# Mutating a nanobody against a bacterial DUF4920 protein

The surface this nanobody covered, on a bacterial DUF4920 domain-containing protein, consisted mostly of beta strands and the loops beside them. It mixed aromatic rings with polar glutamines and a positively charged lysine. Every structure and binding effect described here came from computation, not measurement.

The target sequence: MIKKSKWSNGLFNKVMVVLLILLTSTSCSSEGEKFGAPIDAKKGSAVTLNQIFINPAGYEGKNVIVESQAGQVCQTSGCWVMLTDGMNQLFVQFYSFTVRPPKGSTLRVQGVLKLQNKVPFLAGEGLEILR

The starting nanobody, 121 residues long: QVQLVESGGGSVQAGGSLRLSCAASGVTISDYNMGWFRQAPGKQREFVAAIFVGDGDTYYADSVKGRFTITRDNAKNTMYLQMDSLKPEDTAVYYCNAINFFPRAGPFDYWGQGTQVTVSS

This is the structural model for those sequences.
């Protein structure tokens, strides 16, 4: 292909293809990546980790949208992350996708708030990596 | 020592049924979010079904909804996957898992060794 129509630029065209591949691989950022179901503000309410941890029972069974930072991230399976605001930690388990966001990244996660022995956790339906 | 042992796999013709079991020891399954995943040759492991701790809410991959049913028997410490209306594309190794977070002990993520399901056309 490159040799036929642009043989005088054949090496240049191969360099352009390699540069394009390298640019796509090096320009891949986790920012804006979306996983699972799209975040839907009509389905759930935006809440903070602090609001959840002040009154976990008030959110049990409710669909919530939480914007917080990735703490510990499962590297083995990608089936869970801990969200943190520096004071609270919320365990988030995914069930329809896997994801390994960078630790410290800002995430927006939507799901159903559940309790086990008064400890809240989130059944995560979808996730966006914001930054 | 924690073990999850899958059983009930085998060969079946399309349209048939199988029931998988995941027998657990070293953990109490009612304390864990339990799940089934599968991996076909040359493909990534994919989610099939889950049953969550607490209220026992169930979740299914779109490809299996209406055909597969996840249940658990806490007295036998065993989770099940009833697979009906099987299709050749359901052919895979099926894995069970147990996941949860306990504040003083940390996160836990256990997997079984898998059981083969083969669906012939």
């Amino acid at each position: 292909m490159i040799k036929k129509s642009k043989w005088s630029n054949g090496l240049f065209n191969k360099v352009m293809v390699v540069l394009l591949i390298l640019l796509t691989s090096t320009s891949c950022s986790s920012e804006g990546e979306k996983f699972g179901a799209p975040i839907d503000a009509k389905k759930g309410s935006a809440v903070t980790l602090n609001q959840i941890f002040i009154n976990p029972a008030g959110y049990e069974g409710k669909n919530v949208i939480v914007e917080s930072q990735a703490g510990q991230v499962c590297q083995t399976s990608g089936c869970w992350v801990m969200l943190t605001d520096g004071m609270n930690q919320l365990f988030v388990q995914f069930y329809s996708f896997t994801v390994r966001p960078p630790k410290g990244s800002t995430l927006r996660v939507q799901g159903v708030l559940k309790l086990q022995n008064k400890v809240p956790f989130l059944a995560g339906e979808g996730l966006e990596i914001l930054r | 020592q924690v073990q999850l042992v899958e059983s009930g796999g085998g060969s079946v013709q399309a349209g048939g049924s199988l029931r998988l079991s995941c027998a657990a020891s070293g953990v109490t399954i009612s304390d864990y979010n339990m799940g089934w995943f599968r991996q076909a040759p040359g493909k990534q492991r994919e989610f099939v079904a889950a049953i969550f701790v607490g209220d026992g809410d169930t979740y299914y991959a779109d490809s299996v909804k209406g055909r597969f049913t996840i249940t658990r028997d806490n007295a036998k410490n065993t989770m099940y996957l009833q697979m009906d209306s099987l299709k050749p594309e359901d052919t895979a190794v099926y894995y069970c898992n147990a996941i949860n977070f306990f504040p003083r002990a940390g996160p836990f993520d256990y997997w079984g060794q898998g059981t083969q399901v083969t669906v012939s056309s």

Numbering runs sequentially along each chain, not by an antibody scheme. At the start, the binder's CDR1 reached target Gln93, CDR2 covered Tyr95, Lys114 and Phe121, and CDR3 lay across Trp80, Phe91 and Val119. Each variant was built from, and compared with, the best design so far, called the incumbent.

## Y59F and D109N

As for Y59F with D109N, the binder ended up with far worse predicted binding. Its Tyr59 in CDR2 had rested on target Tyr95, and its Asp109 in CDR3 had hydrogen-bonded to target Ser77. The mutations removed a hydroxyl and a charge, but no reliable pose emerged to show which mattered.

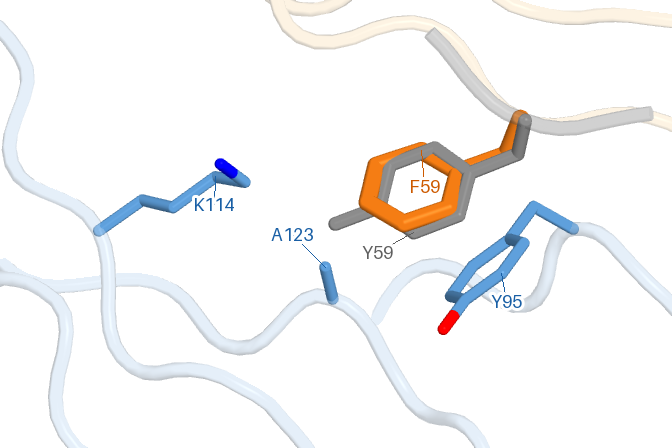
Y59F near target Tyr95, Lys114 and Ala123, with the old side chain gray, the new one orange and target residues blue. Each close-up shows one of several predicted models, with close polar atoms joined by dashes; the description keeps to bonds found in a majority of the models.

## N33Q and I99L

Next to the incumbent, the N33Q and I99L variant was predicted to bind far worse. Binder Asn33 in CDR1 had hydrogen-bonded to target Gln93, while Ile99 in CDR3 had touched the target's Cys79, Trp80, Phe91 and Gln93. A longer amide or a shifted branch may have spoiled that fit, though the variant's placement was too uncertain to tell.

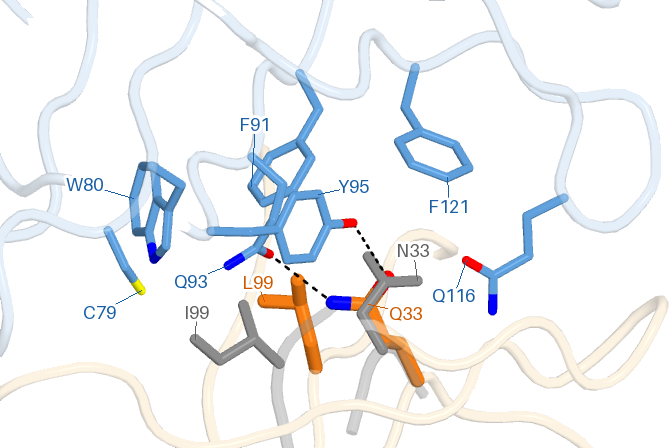
N33Q and I99L with target residues including Trp80, Phe91 and Gln93.

## F52W and Y59M

The computed consequence of F52W and Y59M was greatly strengthened binding, and this variant became the incumbent. In CDR2, Trp52 met the same target residues as the phenylalanine had: Gln93, Tyr95, Lys114, Phe121 and Ala123. Flexible Met59 stayed against target Tyr95, which also gained packing from binder Phe37 and Ala50 and a hydrogen bond from the Asn33 backbone.

The broader indole may have covered its patch more fully while methionine let Tyr95 settle in, but their contributions could not be separated.

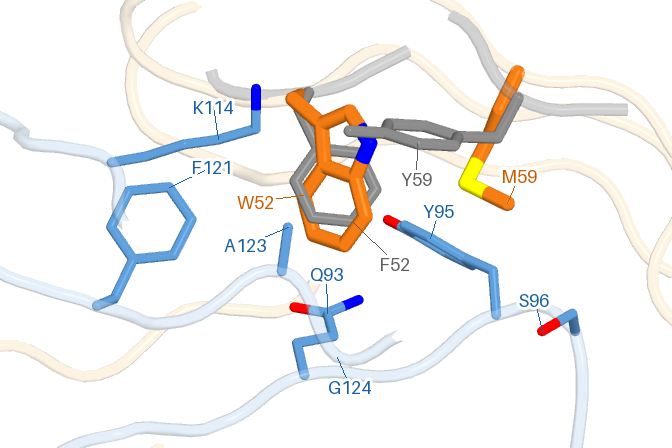
F52W and Y59M with target residues including Gln93, Tyr95, Lys114 and Phe121.

## D31V and V53T

With D31V and V53T made, the model indicated improved binding, and both were carried forward. In CDR1, Val31 packed against target Gln116, replacing a backbone hydrogen bond from Asp31. In CDR2, Thr53 kept valine's contacts with target Gln116 and Phe121, adding a hydroxyl that plausibly suited this partly polar spot. Binder Asn100 lost its hydrogen bond to Gln116, so the contacts gave no clear reason for the gain.

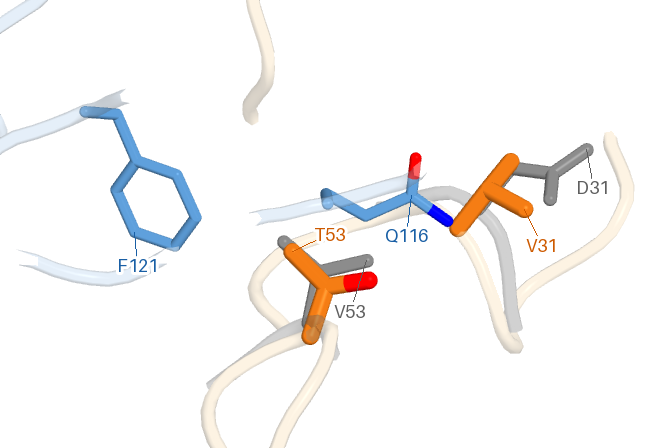
D31V and V53T beside target Gln116 and Phe121.

## W52F, T53V and I99D

Here's what W52F, T53V and I99D did to this binder: they sharply lowered predicted affinity and left no dependable pose. The first two restored starting CDR2 residues. The third put a carboxylate where Ile99 had touched target Cys79 and Gln93. Burying a charge is costly, which made Asp99 a suspect, although the reversions could also have hurt.

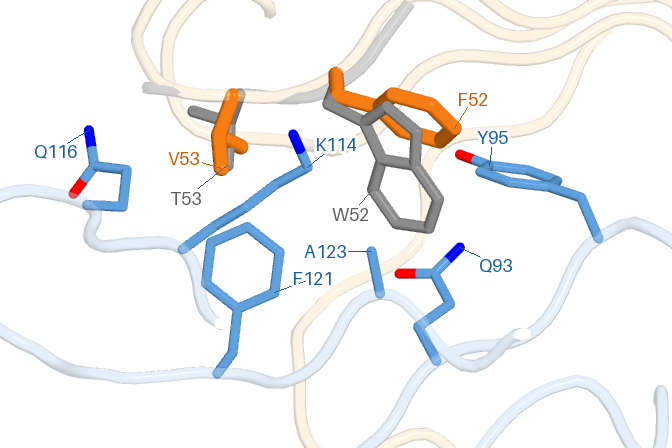
W52F and T53V, with the variant laid onto the earlier pose, near target Tyr95, Gln116 and Phe121.

## V31D, N100Y and P107G

As for V31D, N100Y and P107G, the binder ended up binding better in the model, making this the new incumbent. In CDR3, Asn100 had only grazed the target, whereas Tyr100 packed on target Gln116 and hydrogen-bonded to Asn117. Neighboring binder Phe101 gained a backbone hydrogen bond to Gln116 and packing against it and Val119.

Gly107 gave up proline's packing on target Trp80, and the restored Asp31 only brushed Gln116 and Asn117. Tyrosine's ring and hydroxyl offered the most visible explanation, though glycine may have helped the loop adjust.

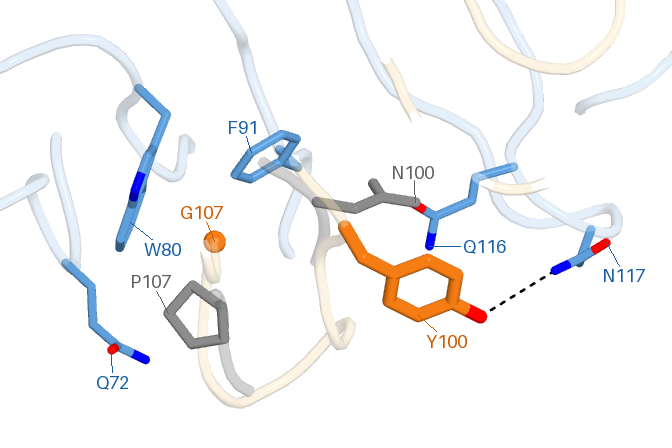
N100Y and P107G with target residues including Trp80, Gln116 and Asn117.

## M59Y and Y100H

Next to the incumbent, the M59Y and Y100H variant was expected to bind far worse. Binder His100, shorter than tyrosine, held no stable contact with the target. Tyr59 still lay against target Tyr95, but that residue lost its packing with binder Phe37 and its bond to the Asn33 backbone. Both had first appeared alongside Met59, hinting that methionine allowed a better fit there.

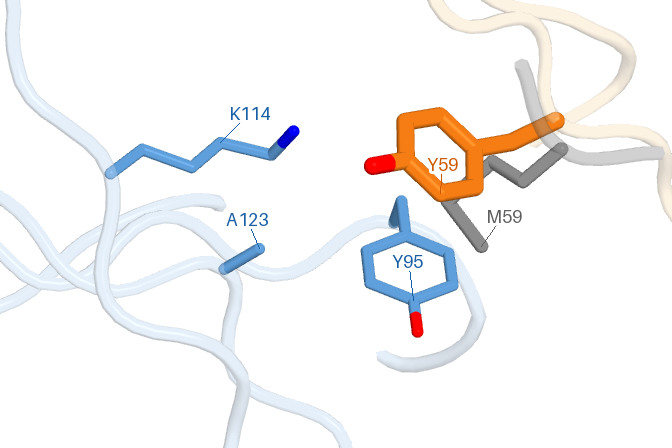
M59Y near target Tyr95, Lys114 and Ala123.

## G54D and G107F

The predicted consequence of G54D and G107F was severely weakened binding, with no trustworthy pose. Binder Gly54 in CDR2 had skimmed target Leu115, and Gly107 had skimmed Trp80 and Phe91. Glycine fits tight spaces and unusual backbone angles, so either replacement might have crowded the interface or distorted a loop.

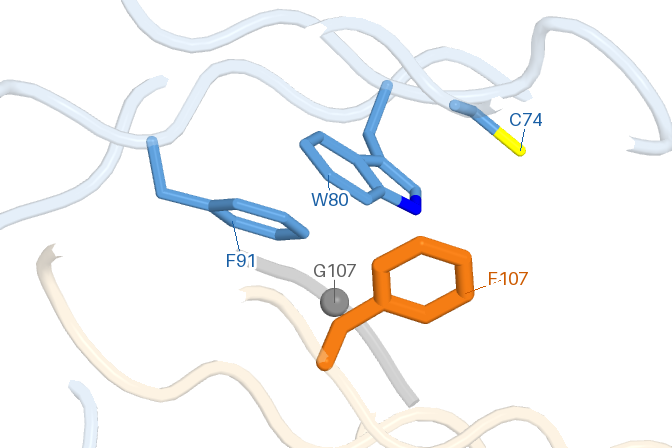
G107F, with the variant laid onto the earlier pose, near target Cys74, Trp80 and Phe91.

## N33G and M59V

With N33G and M59V made, modelled binding was compromised. Binder Gly33 lost asparagine's hydrogen bond to target Gln93, its packing on Gln93 and Phe121, and the backbone bond to Tyr95. Binder Val59 hardly reached Tyr95. Both replacements were probably too small to fill the space, and the incumbent stayed.

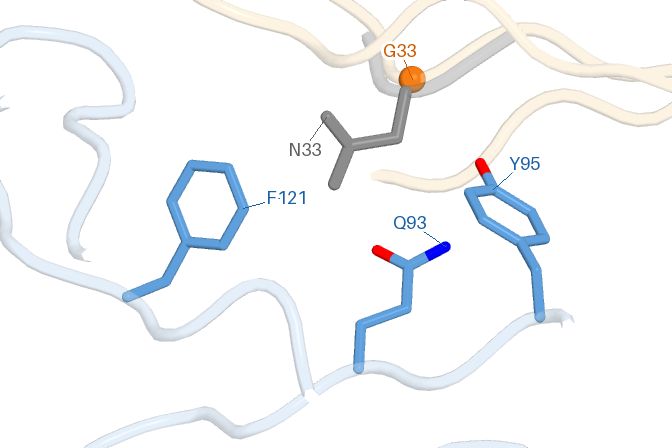
N33G near target Gln93, Tyr95 and Phe121.

## N33L and M34V

Here's what N33L and M34V did in CDR1: they greatly lowered computed affinity. Leu33 packed on target Phe91 and Phe121 but had no amide to bond with Gln93, and Val34 lost methionine's faint touch on Tyr95. The pose shifted, taking binder Phe37 and Ala50 off Tyr95. Hydrophobic packing apparently could not stand in for asparagine's hydrogen bonds.

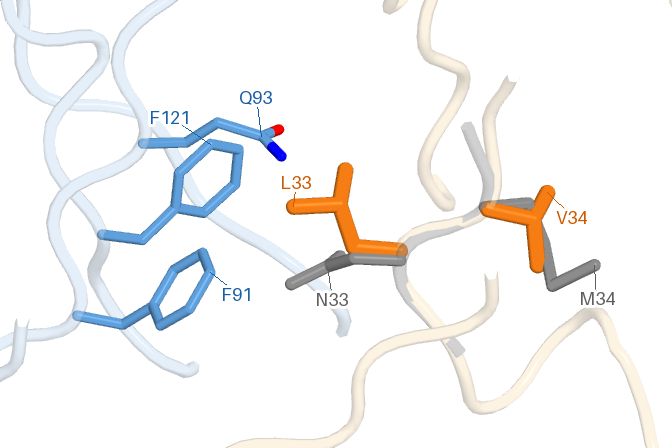
N33L and M34V, with the old binder laid onto the new pose, near target Phe91, Gln93 and Phe121.

## Y100L, P103A and G107A

As for Y100L, P103A and G107A, all in CDR3, the binder ended up with much poorer predicted binding. Leu100 scarcely touched target Gln116 and lost the bond to Asn117. Ala103 traded packing on target Val119 for a backbone bond to Gln89, while Ala107 gained one to Gln72 and packed on Trp80 and Phe91. These additions seemingly could not offset the losses, which extended to contacts at target Tyr95.

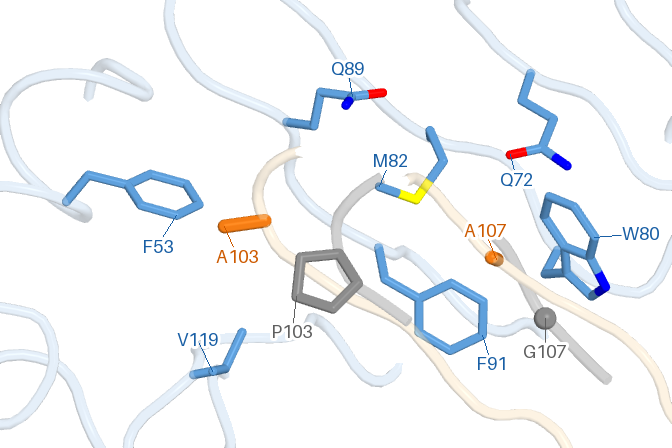
P103A and G107A with target residues including Gln72, Trp80, Gln89 and Val119.

## D31N, G35L and Y100S

Next to the incumbent, the D31N, G35L and Y100S variant bound far worse in the model. Binder Ser100 kept a hydroxyl but no bond to target Asn117, presumably lacking the reach. In CDR1, Asn31 remained marginal, and Leu35 only grazed target Gln93 and Tyr95. Its bulk may still have intruded, since binder Asn33 and Ala50 lost their contacts with Tyr95.

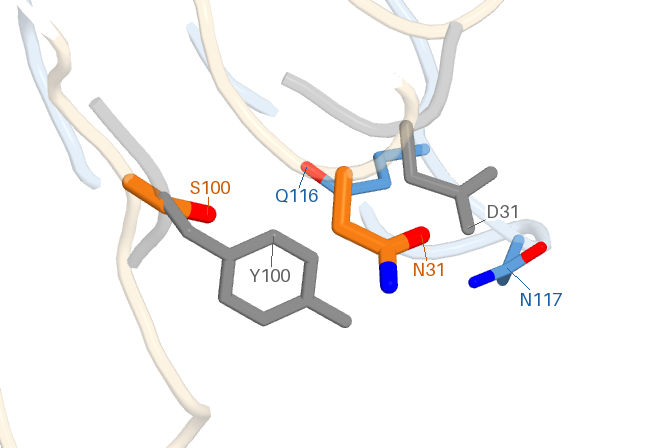
D31N and Y100S beside target Gln116 and Asn117.

## D55N and P103A

The computed consequence of D55N and P103A was greatly weakened binding. Binder Asp55 in CDR2 had formed a salt bridge with target Lys114, whereas neutral Asn55 made no lasting contact. Ala103 loosened its hold on target Val119, and binder Arg104 lost its backbone bond to Gln72. The missing charge, the missing proline ring, or both could have been responsible.

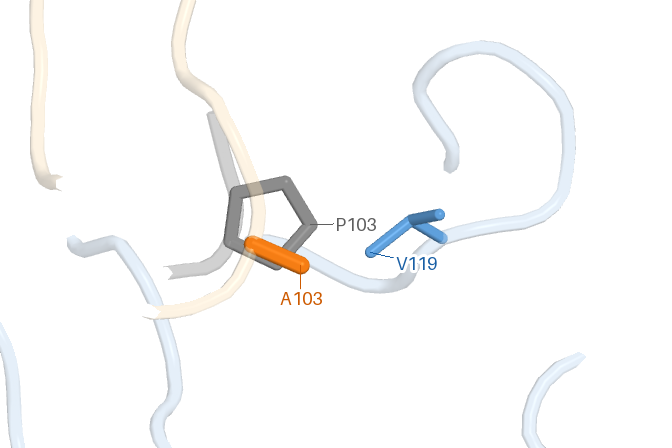
P103A beside target Val119.

## Y100M and G106F

With Y100M and G106F made in CDR3, predicted binding was badly compromised. Met100 lost tyrosine's contacts with target Gln116 and Asn117. Phe106 packed on target Gln72, which glycine had only brushed, but the backbone bonds from binder Phe101 to Gln116 and Arg104 to Gln72 disappeared. The loop seemed to sit less well despite new hydrogen bonds elsewhere.

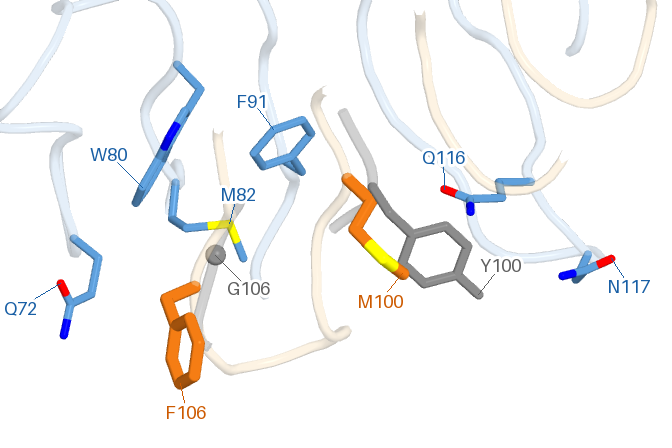
Y100M and G106F with target residues including Gln72, Gln116 and Asn117.

## I99L and G106S

Here's what I99L and G106S did to this binder: they steeply lowered expected affinity. Leu99 kept contact with target Gln93 and added Phe91, while Ser106 packed on Trp80. However, binder Arg104 lost its bond to Gln72, and Asp55 its packing on Lys114. These modest changes did not readily explain so large a drop.

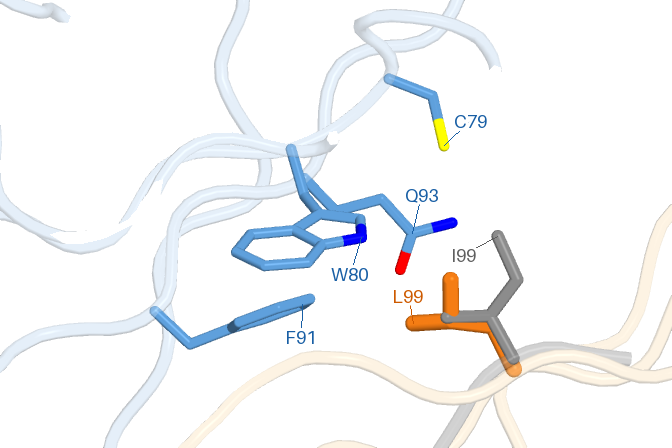
I99L near target Cys79, Trp80, Phe91 and Gln93.

## D31S and A50E

As for D31S and A50E, the binder ended up far worse in predicted binding. Ser31 gained a backbone bond to target Asn117. In CDR2, Glu50 replaced alanine's packing on target Tyr95 with hydrogen bonds to Gln93 and Tyr95. But the pose moved, and binder Asn33 lost its bonds to those same residues, suggesting that the long, charged glutamate had displaced it.

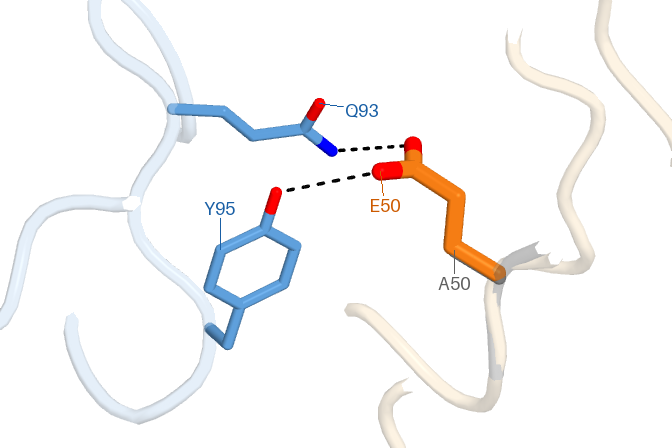
A50E, with the old binder laid onto the new pose, near target Gln93 and Tyr95.

## What this target wants from a binder

The best design came from the V31D, N100Y and P107G variant. It differed from the start by F52W, V53T, Y59M, N100Y and P107G, and was predicted to bind far better, with a confidently modelled interface.

Its sequence: QVQLVESGGGSVQAGGSLRLSCAASGVTISDYNMGWFRQAPGKQREFVAAIWTGDGDTMYADSVKGRFTITRDNAKNTMYLQMDSLKPEDTAVYYCNAIYFFPRAGGFDYWGQGTQVTVSS

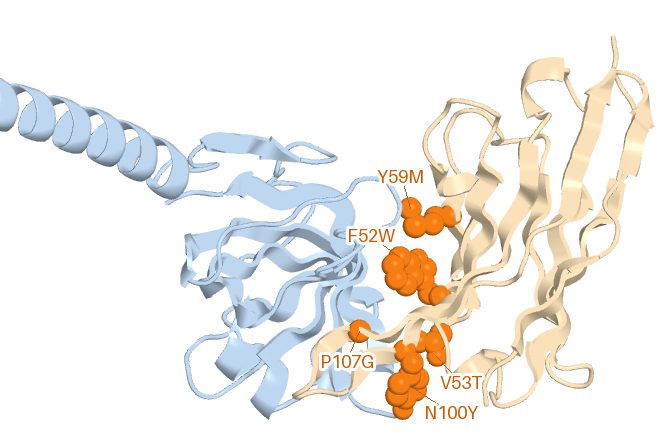
The final complex, with the target pale blue, the binder pale orange and side chains that differ from the start as orange spheres.

Mutations always came in groups, so preferences at single positions remain inferences. The predictions favored surrounding target Tyr95 with the binder's Phe37, Phe47, small Ala50, broad Trp52 and flexible Met59. They also favored Asn33 for its hydrogen bonds to target Gln93 and Tyr95, with Ile99 packed against Gln93.

Elsewhere, the favored binder offered acidic Asp55 and Asp57 to target Lys114, small polar Thr53 to Gln116 and Phe121, and Tyr100 to Gln116 and Asn117. Its Phe101 and Pro103 covered target Val119, and the Arg104 backbone bonded to Gln72.

The predictions argued against replacing binder Asn33, Ile99, Tyr100 or Pro103, neutralizing Asp55, placing a charge at position 50, or enlarging the glycines at 35, 54, 106 and 107. New contacts seldom appeared to pay when established ones were lost.